Biochemist: The target is a bacterial TnsA endonuclease N-terminal domain-containing protein.

Target sequence: MVINFFAEQCQSQTNQIKFGICDDPSPSKHPAYIDKENSHKWIAIVENNQGIAVVFTAIDNCIEILRPDGKMSSRCDCMLTYDSKIIFVELKERNYKNSEWIEDGDRQLRKTIEVFKHNYDLTDYKSKKAYIANRKKPHFQYSHKERMQKFRNDTGVRLSIENIIRIP

Starting nanobody, numbered sequentially: EVQLVESGGGLVQAGGSLGLSCSASGLTSSFPATGWYRQAPGKQREFVARINQPDIIRYADTVKGRFTISRDNAKNTVYLQMNSLKPEDTAVYYCSSKAGYNGEYWGQGTLVTVSS

The predicted pose of the binder on its target:
């Protein structure tokens, strides 16, 4: 079955210079959303200094993604599209002792990109990026050259592990 | 089951125009990557144009500026408007669409003949 990653009911648009991506805590099953007013809620911060029109698409809890066996597929929270570019985003809010949240986010992003490639030609996008953003690690500077290289080689998408997303 | 049906092929004079349609049946609310390929006698099938979401379009260099791909989401139909046609555009034109885990669907093809 073809999956529509661009369903209008899951989309919103902004040209704000700075905005956040939020996900309400459990037990809420609502999709992720963008916000411009309540910075204390922001898990990821989007810097859009040129004020480009950016389309936000909620994926988790909005777009139904089923495996061939009919069970729900693992998926990231959302994506951003602008100027023929795409950014997949996974949001984390946990304070783990180790890098488990990185491994989980990597897997969720890979699964989402895999499904995306079955429906769209990712090579037509000018830039393809993915972010794992953790609110509990707001100043985390993370360099995993080996993980980033492998992610790029496996998916064709450039992985970043930080909570600030810079557009362009 | 998803089926792709091309229409609009025919005979046209060089310099003329022709519009092709690719209608999808069996899709419910999906807008996958969809494109056109062509195969002239004795040649390999070649890419012509593709439309992706949210309106990312690619053309082969040989048709750029003469052909236009578009989509009508309400009708699940992709169009190829071909202008300034040349004899070397003569080919069977195929529509192809991504089908999720089912791979790609292909139409039967529609013949376009451009006479000099």
């Amino acid at each position: 079955m073809v999956i529509n990653f661009f369903a209008e009911q899951c989309q919103s648009q902004t040209n704000q210079i700075k905005f956040g991506i939020c996900d309400d805590p459990s037990p809420s099953k609502h999709p992720a959303y963008i916000d411009k007013e309540n910075s204390h809620k922001w898990i990821a911060i989007v810097e859009n200094n040129q004020g480009i029109a950016v389309v936000f698409t909620a994926i988790d809890n909005c777009i139904e993604i089923l495996r061939p066996d009919g069970k729900m597929s693992s998926r990231c929270d959302c994506m951003l599209t602008y100027d023929s570019k795409i950014i997949f985003v996974e949001l984390k809010e946990r304070n783990y002792k180790n890098s488990e949240w990185i491994e989980d986010g990597d897997r969720q992003l890979r699964k989402t990109i895999e499904v995306f490639k079955h429906n769209y030609d990712l090579t037509d996008y000018k830039s393809k990026k993915a972010y794992i953003a953790n609110r509990k690690k707001p100043h985390f500077q993370y360099s995993h050259k080996e993980r980033m290289q492998k992610f790029r080689n496996d998916t064709g998408v450039r992985l970043s592990i930080e909570n600030i997303i810079r557009i362009p | 089951e998803v089926q792709l049906v091309e229409s609009g092929g025919g005979l046209v004079q060089a310099g003329g125009s022709l519009g092709l349609s690719c209608s999808a049946s069996g899709l419910t609310s999906s807008f996958p990557a969809t494109g056109w390929y062509r195969q002239a006698p004795g040649k390999q099938r070649e890419f012509v144009a593709r439309i992706n979401q949210p309106d990312i379009i690619r053309y082969a260099d040989t048709v750029k500026g003469r052909f236009t791909i578009s989509r009508d989401n309400a009708k699940n139909t992709v169009y190829l408007q071909m202008n300034s046609l040349k004899p070397e555009d003569t080919a069977v034109y195929y529509c192809s669409s991504k089908a999720g885990y089912n791979g790609e669907y292909w139409g039967q093809g529609t013949l376009v003949t451009v006479s000099s």

Structural biologist: Every structure and binding effect here is computed rather than measured.

Biochemist: Which binds more strongly, the starting nanobody or its N52Q, E104D mutant?

Structural biologist: The mutant is predicted to be stronger and becomes the baseline. In CDR2, Q52 keeps asparagine's hydrogen bonds to the target's D124 and D121 backbone, and its longer side chain also reaches Y120. Position 104 makes no lasting contact either way, so Q52 is the likelier contributor, though it is not isolated.

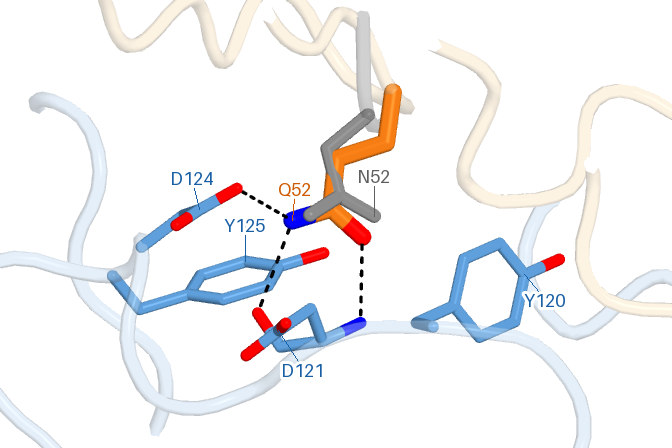
N52Q beside target Y120, D121, D124 and Y125, with the old side chain gray, the new one orange and target residues blue. Only one of the repeated predictions is pictured each time, with dashes for its possible hydrogen bonds; the text follows the consensus of the predictions, so the two can differ.

Biochemist: How would you categorise Q52R, R58K and G100Y together?

Structural biologist: Strongly affinity-reducing, by prediction. No reliable binding arrangement emerges, so the new contacts are unknown. The mutations disturb Q52's hydrogen bonds, R58's salt bridge to target D124, and the CDR3 glycine whose backbone bonds to target H118.

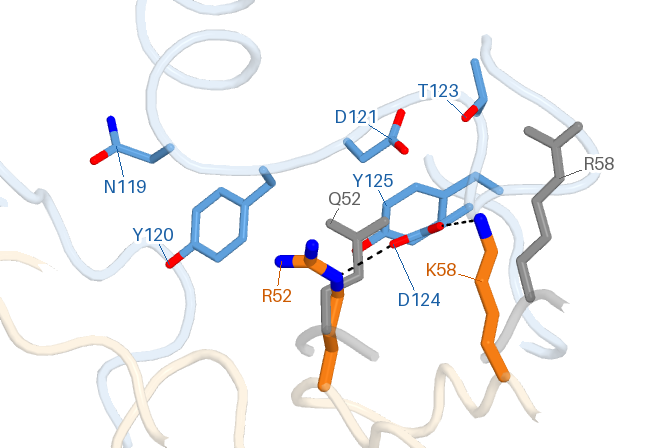
Q52R and R58K near target D121, D124 and Y125.

Biochemist: Is the target bound less tightly after I56L, G100A and Y101G?

Structural biologist: Yes, far less tightly in the prediction. L56 keeps isoleucine's contacts with target S84, D124 and Y125, so the trouble probably lies in CDR3. A100 loses the backbone bond to target H118, and G101 has no ring to rest against P68 and H118.

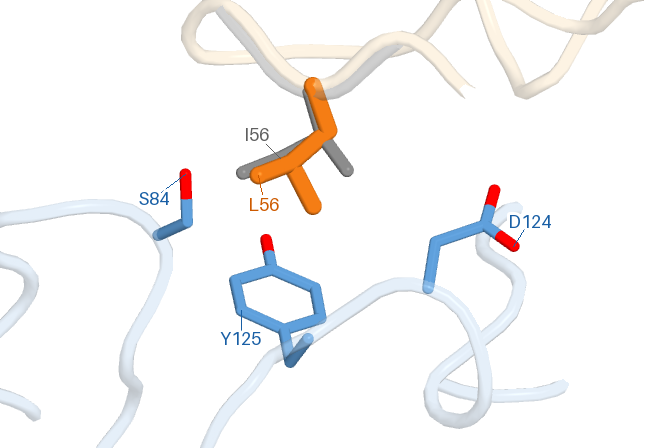
I56L beside target S84, D124 and Y125.

Biochemist: What would you anticipate from A99G with Y101F?

Structural biologist: A predicted improvement, and both carry forward. Without the hydroxyl, the ring at 101 adds target R67 and V115 to its P68 and H118 contacts. Position 99 still only grazes the target, but glycine may let CDR3 settle differently: binder K98 gains a hydrogen bond to the target's K117 backbone.

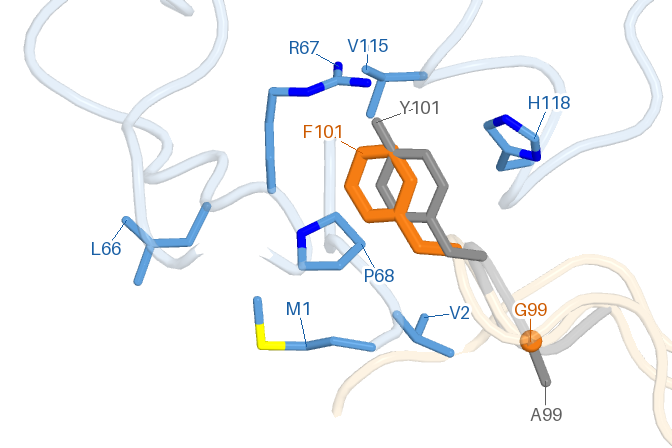
Y101F and A99G near target R67, P68, V115 and H118.

Biochemist: How does S29G with G100A rank against that baseline?

Structural biologist: The baseline is predicted to bind more strongly. G29 and G99 gain backbone hydrogen bonds, and A100 still bonds to target H118. However, binder F101 loses R67 and V115, and K98 loses K117. The added methyl may shift the loop.

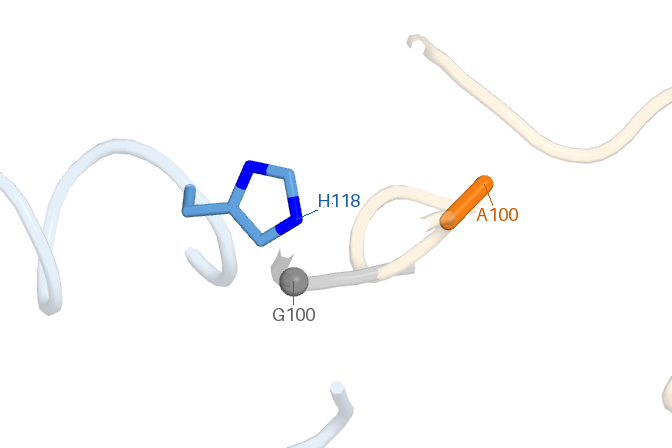
G100A beside target H118, with the old binder overlaid on the new pose.

Biochemist: Which category fits F31Y, A33L and F101R?

Structural biologist: Affinity-reducing, as modelled. Y31 only brushes the target. Also in CDR1, L33 keeps the backbone bond to target N119 but loses alanine's contact with Y120. R101 retains only P68 from the ring's partners, perhaps because a flexible, charged chain suits that partly nonpolar patch poorly.

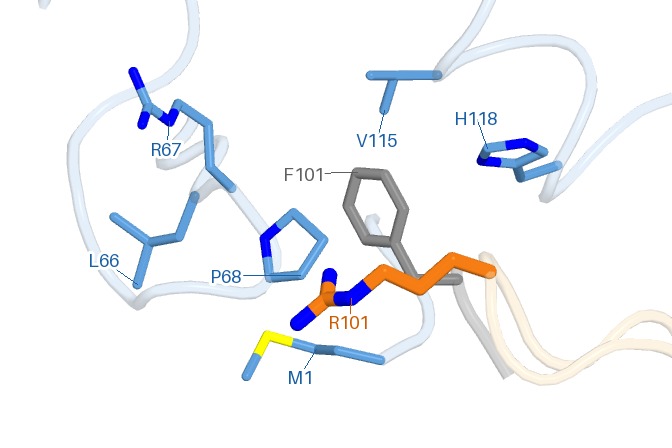
F101R near target R67, P68, V115 and H118.

Biochemist: Do T28I and D55G loosen binding?

Structural biologist: No, predicted binding is about equally tight. Neither position engages the target steadily, before or after. Binder N102 gains a hydrogen bond to the target's M1 backbone without evident benefit, and the baseline stays.

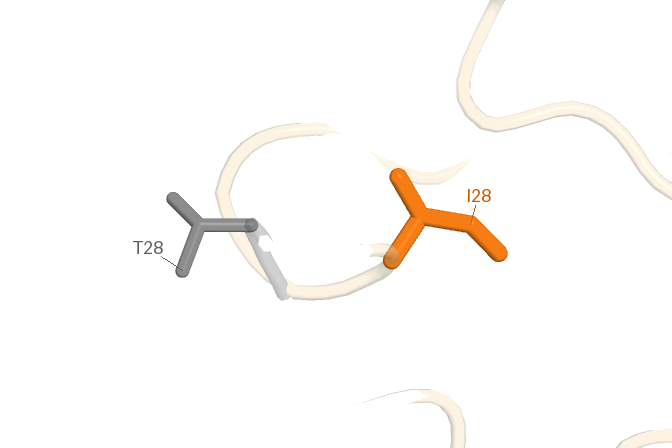
T28I, with the old binder overlaid on the new pose and no target residue close enough to draw.

Biochemist: What do you expect from G99V, G100Y and F101I?

Structural biologist: A predicted decline. V99 gains a backbone bond to target M1 and touches V2, but Y100 loses glycine's bond to H118, and I101 keeps only H118 of the ring's contacts. Binder K98 also lets go of K117 and H118. The loop may not accommodate this bulk.

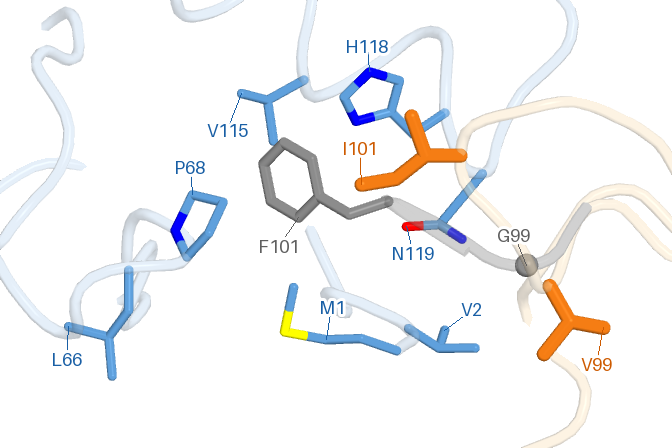
F101I and G99V near target M1, V2, P68, V115 and H118.

Biochemist: Which is stronger, the baseline or the S29L, F31Y, N102G mutant?

Structural biologist: The mutant looks stronger in the prediction and becomes the baseline. F31 merely skimmed target Y120, whereas Y31 lies against V2 and N4. Binder Q53 also gains a hydrogen bond to Y120, while L29 and G102 make little or no contact. Y31 plausibly helps, although it did not rescue the earlier mutant with L33 and R101.

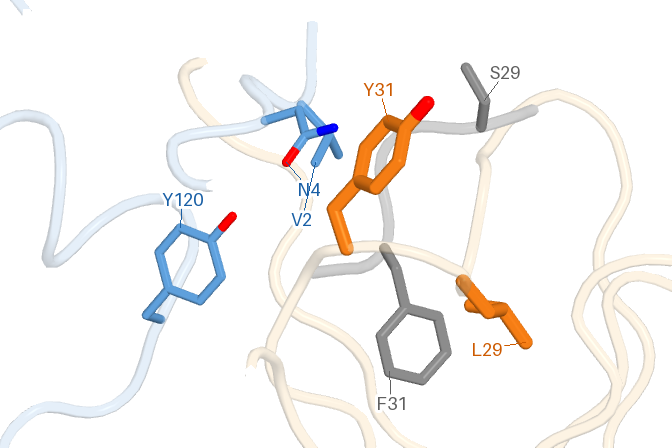
F31Y and S29L near target V2, N4 and Y120.

Biochemist: Where would you class R50W with K98E?

Structural biologist: As severely affinity-reducing in the model, which finds no dependable placement. Tryptophan cannot replace R50's salt bridges to target D121 and D124. Glutamate reverses K98's charge and cannot donate its hydrogen bond to the K117 backbone. Either could be responsible.

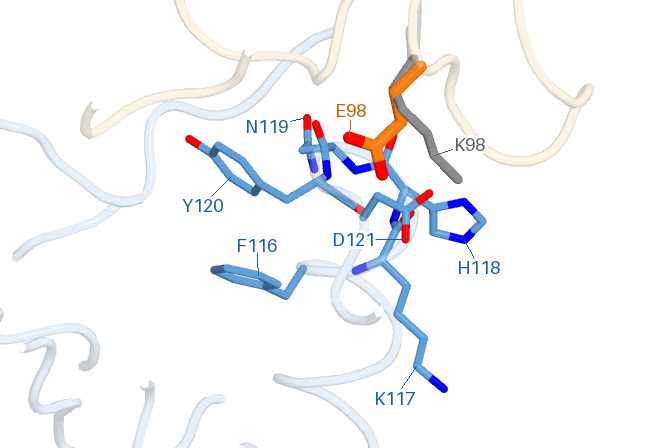
K98E near target K117, H118, N119 and D121, with the mutant overlaid on the baseline's pose.

Biochemist: Does the grip weaken with T28G and R50I?

Structural biologist: Yes, binding is predicted to be less tight. T28 had only a glancing contact with target V2 to lose. I50, though, gives up the salt bridges to D121 and D124, and binder Q52 loses its bond to D124 too. The missing positive charge is the likely cause.

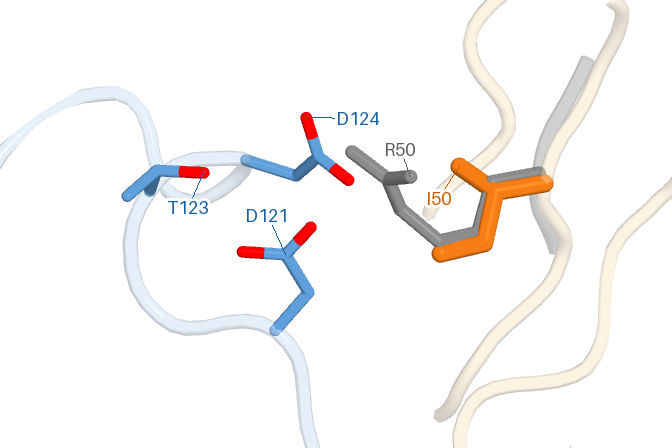
R50I beside target D121, T123 and D124.

Biochemist: What outcome do you foresee for A33F, Q53I and I56V?

Structural biologist: A large predicted decline. F33 touches target D121 but loses the N119 backbone bond and Y120 contact, suggesting there is little room there. I53 keeps its contact with F6 and backbone bond to Y125, but its nonpolar side chain cannot hydrogen-bond to Y120. V56 keeps isoleucine's partners.

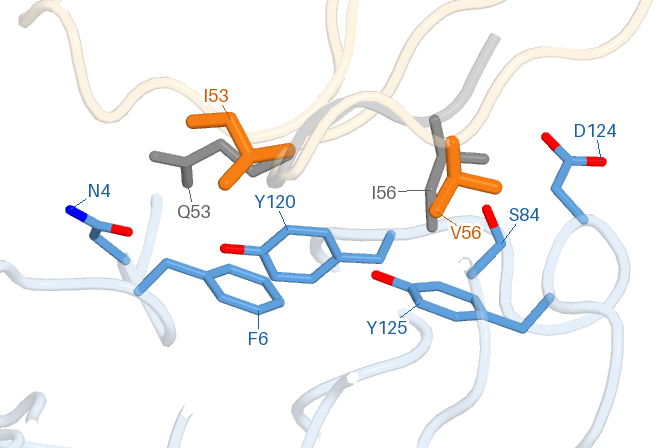
Q53I and I56V near target F6, S84, Y120, D124 and Y125.

Biochemist: How does T28R with F101Y compare with the baseline?

Structural biologist: They look equivalent in the prediction, so neither mutation is kept. R28 finds no steady partner. F101 by now also touches target I3 and I65; tyrosine loses those and R67 but keeps P68, V115 and H118. That cautions against crediting the earlier gain to phenylalanine alone.

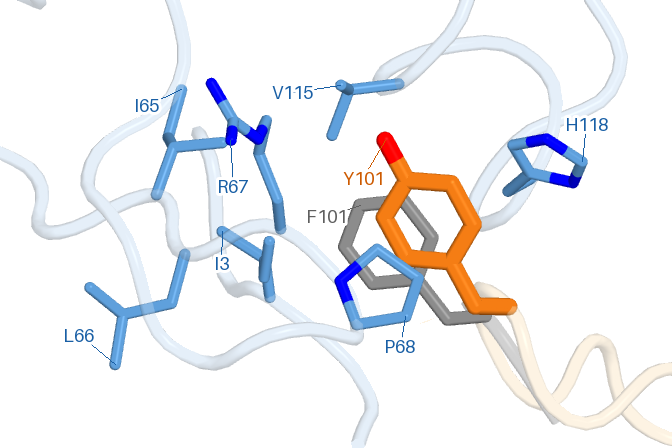
F101Y near target I3, I65, R67, P68, V115 and H118.

Biochemist: How would you classify L27A, R58K and G102Q?

Structural biologist: Affinity-neutral, as computed, and the baseline stands. A27 loses leucine's contact with target V2, K58 stays against D124 without the salt bridge, and Q102, like glycine, only brushes M1. R58's bridge seems dispensable, perhaps because R50 also pairs with D124.

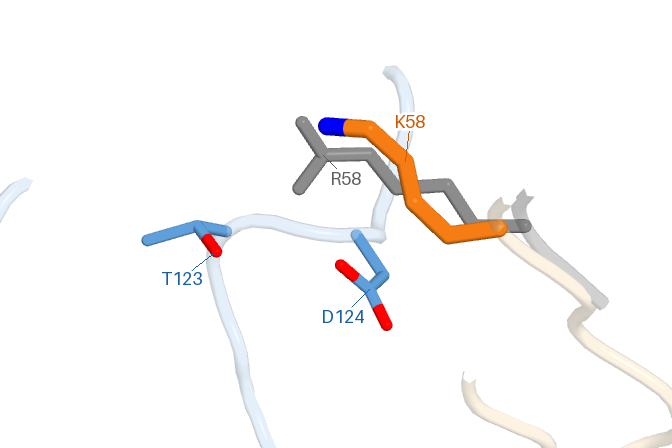
R58K beside target T123 and D124.

Biochemist: Is binding any looser with F101H and G102P?

Structural biologist: No, it is predicted to be about as tight, leaving the baseline unchanged. H101 loses nearly all of phenylalanine's contacts, and binder K98 loses its bond to K117. P102 now leans on target H118 and may compensate, but the contacts do not fully explain the result.

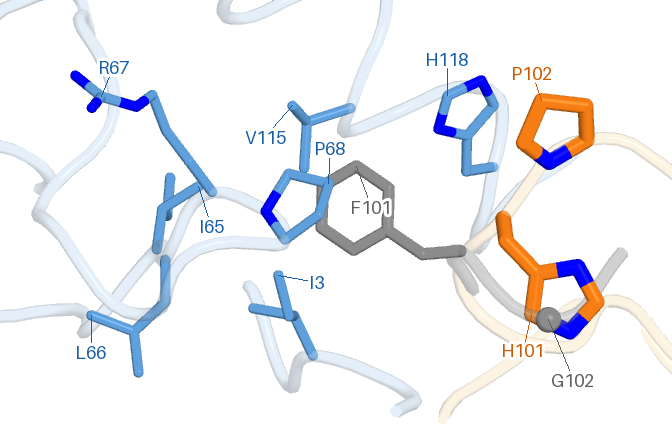
F101H and G102P near target P68, V115 and H118.

Biochemist: What would you anticipate from R50Q, P54I and K98I?

Structural biologist: A steep predicted decline, with no trustworthy bound structure. The mutations remove the positive charges at 50 and 98, and replace the proline resting against target F6 and Y125. The charge losses are plausible causes, but their effects cannot be separated.

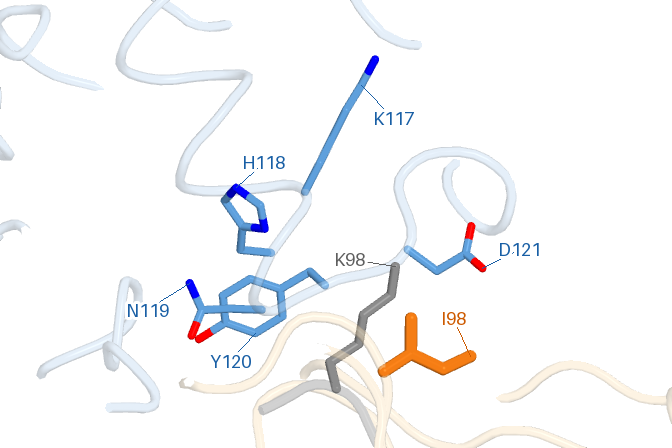
K98I near target K117, H118, N119 and D121, with the mutant overlaid on the baseline's pose.

Biochemist: Which design is best overall?

Structural biologist: The one carrying S29L, F31Y, N52Q, A99G, Y101F, N102G and E104D. It is predicted to bind far better than the start, with a confidently modelled interface.

Final sequence: EVQLVESGGGLVQAGGSLGLSCSASGLTLSYPATGWYRQAPGKQREFVARIQQPDIIRYADTVKGRFTISRDNAKNTVYLQMNSLKPEDTAVYYCSSKGGFGGDYWGQGTLVTVSS

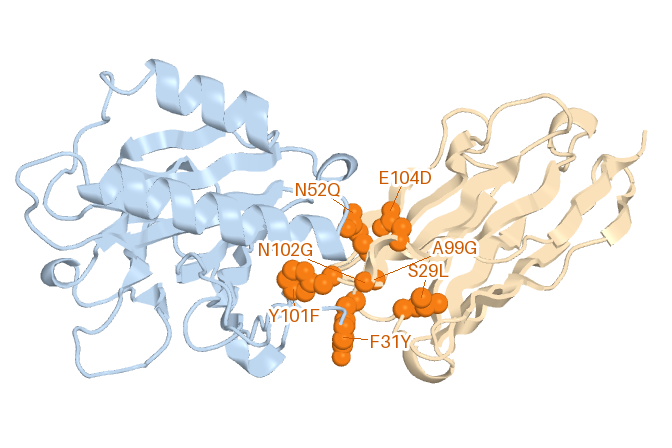
The final complex, with the target pale blue, the binder pale orange and side chains that differ from the start as orange spheres.

Biochemist: So what does this target want from a binder?

Structural biologist: The predictions favor a binder that follows the target's stretch from K117 to Y125. Acidic D121 and D124 are best met by positively charged R50, supported by hydrogen bonds from Q52. Binder K98 bonds to the K117 backbone, and polar Q53 to Y120. Small residues are favored at 33 and 100, where the binder's backbone pairs with N119 and H118, and glycine suits 99.

Around that core, the predictions favor nonpolar contact: Y31 against target V2 and N4, P54 and I56 against Y125, and phenylalanine or tyrosine at 101 against P68, V115 and H118, though histidine is tolerated alongside P102. Positions 27, 28, 55 and 102 appear permissive, and 58 accepts lysine.

Avoid removing the positive charge at 50 or 98, enlarging 33 or 100, or putting glycine, arginine or isoleucine at 101. Each of those changes comes with other mutations, so these are inferences from combined predicted effects.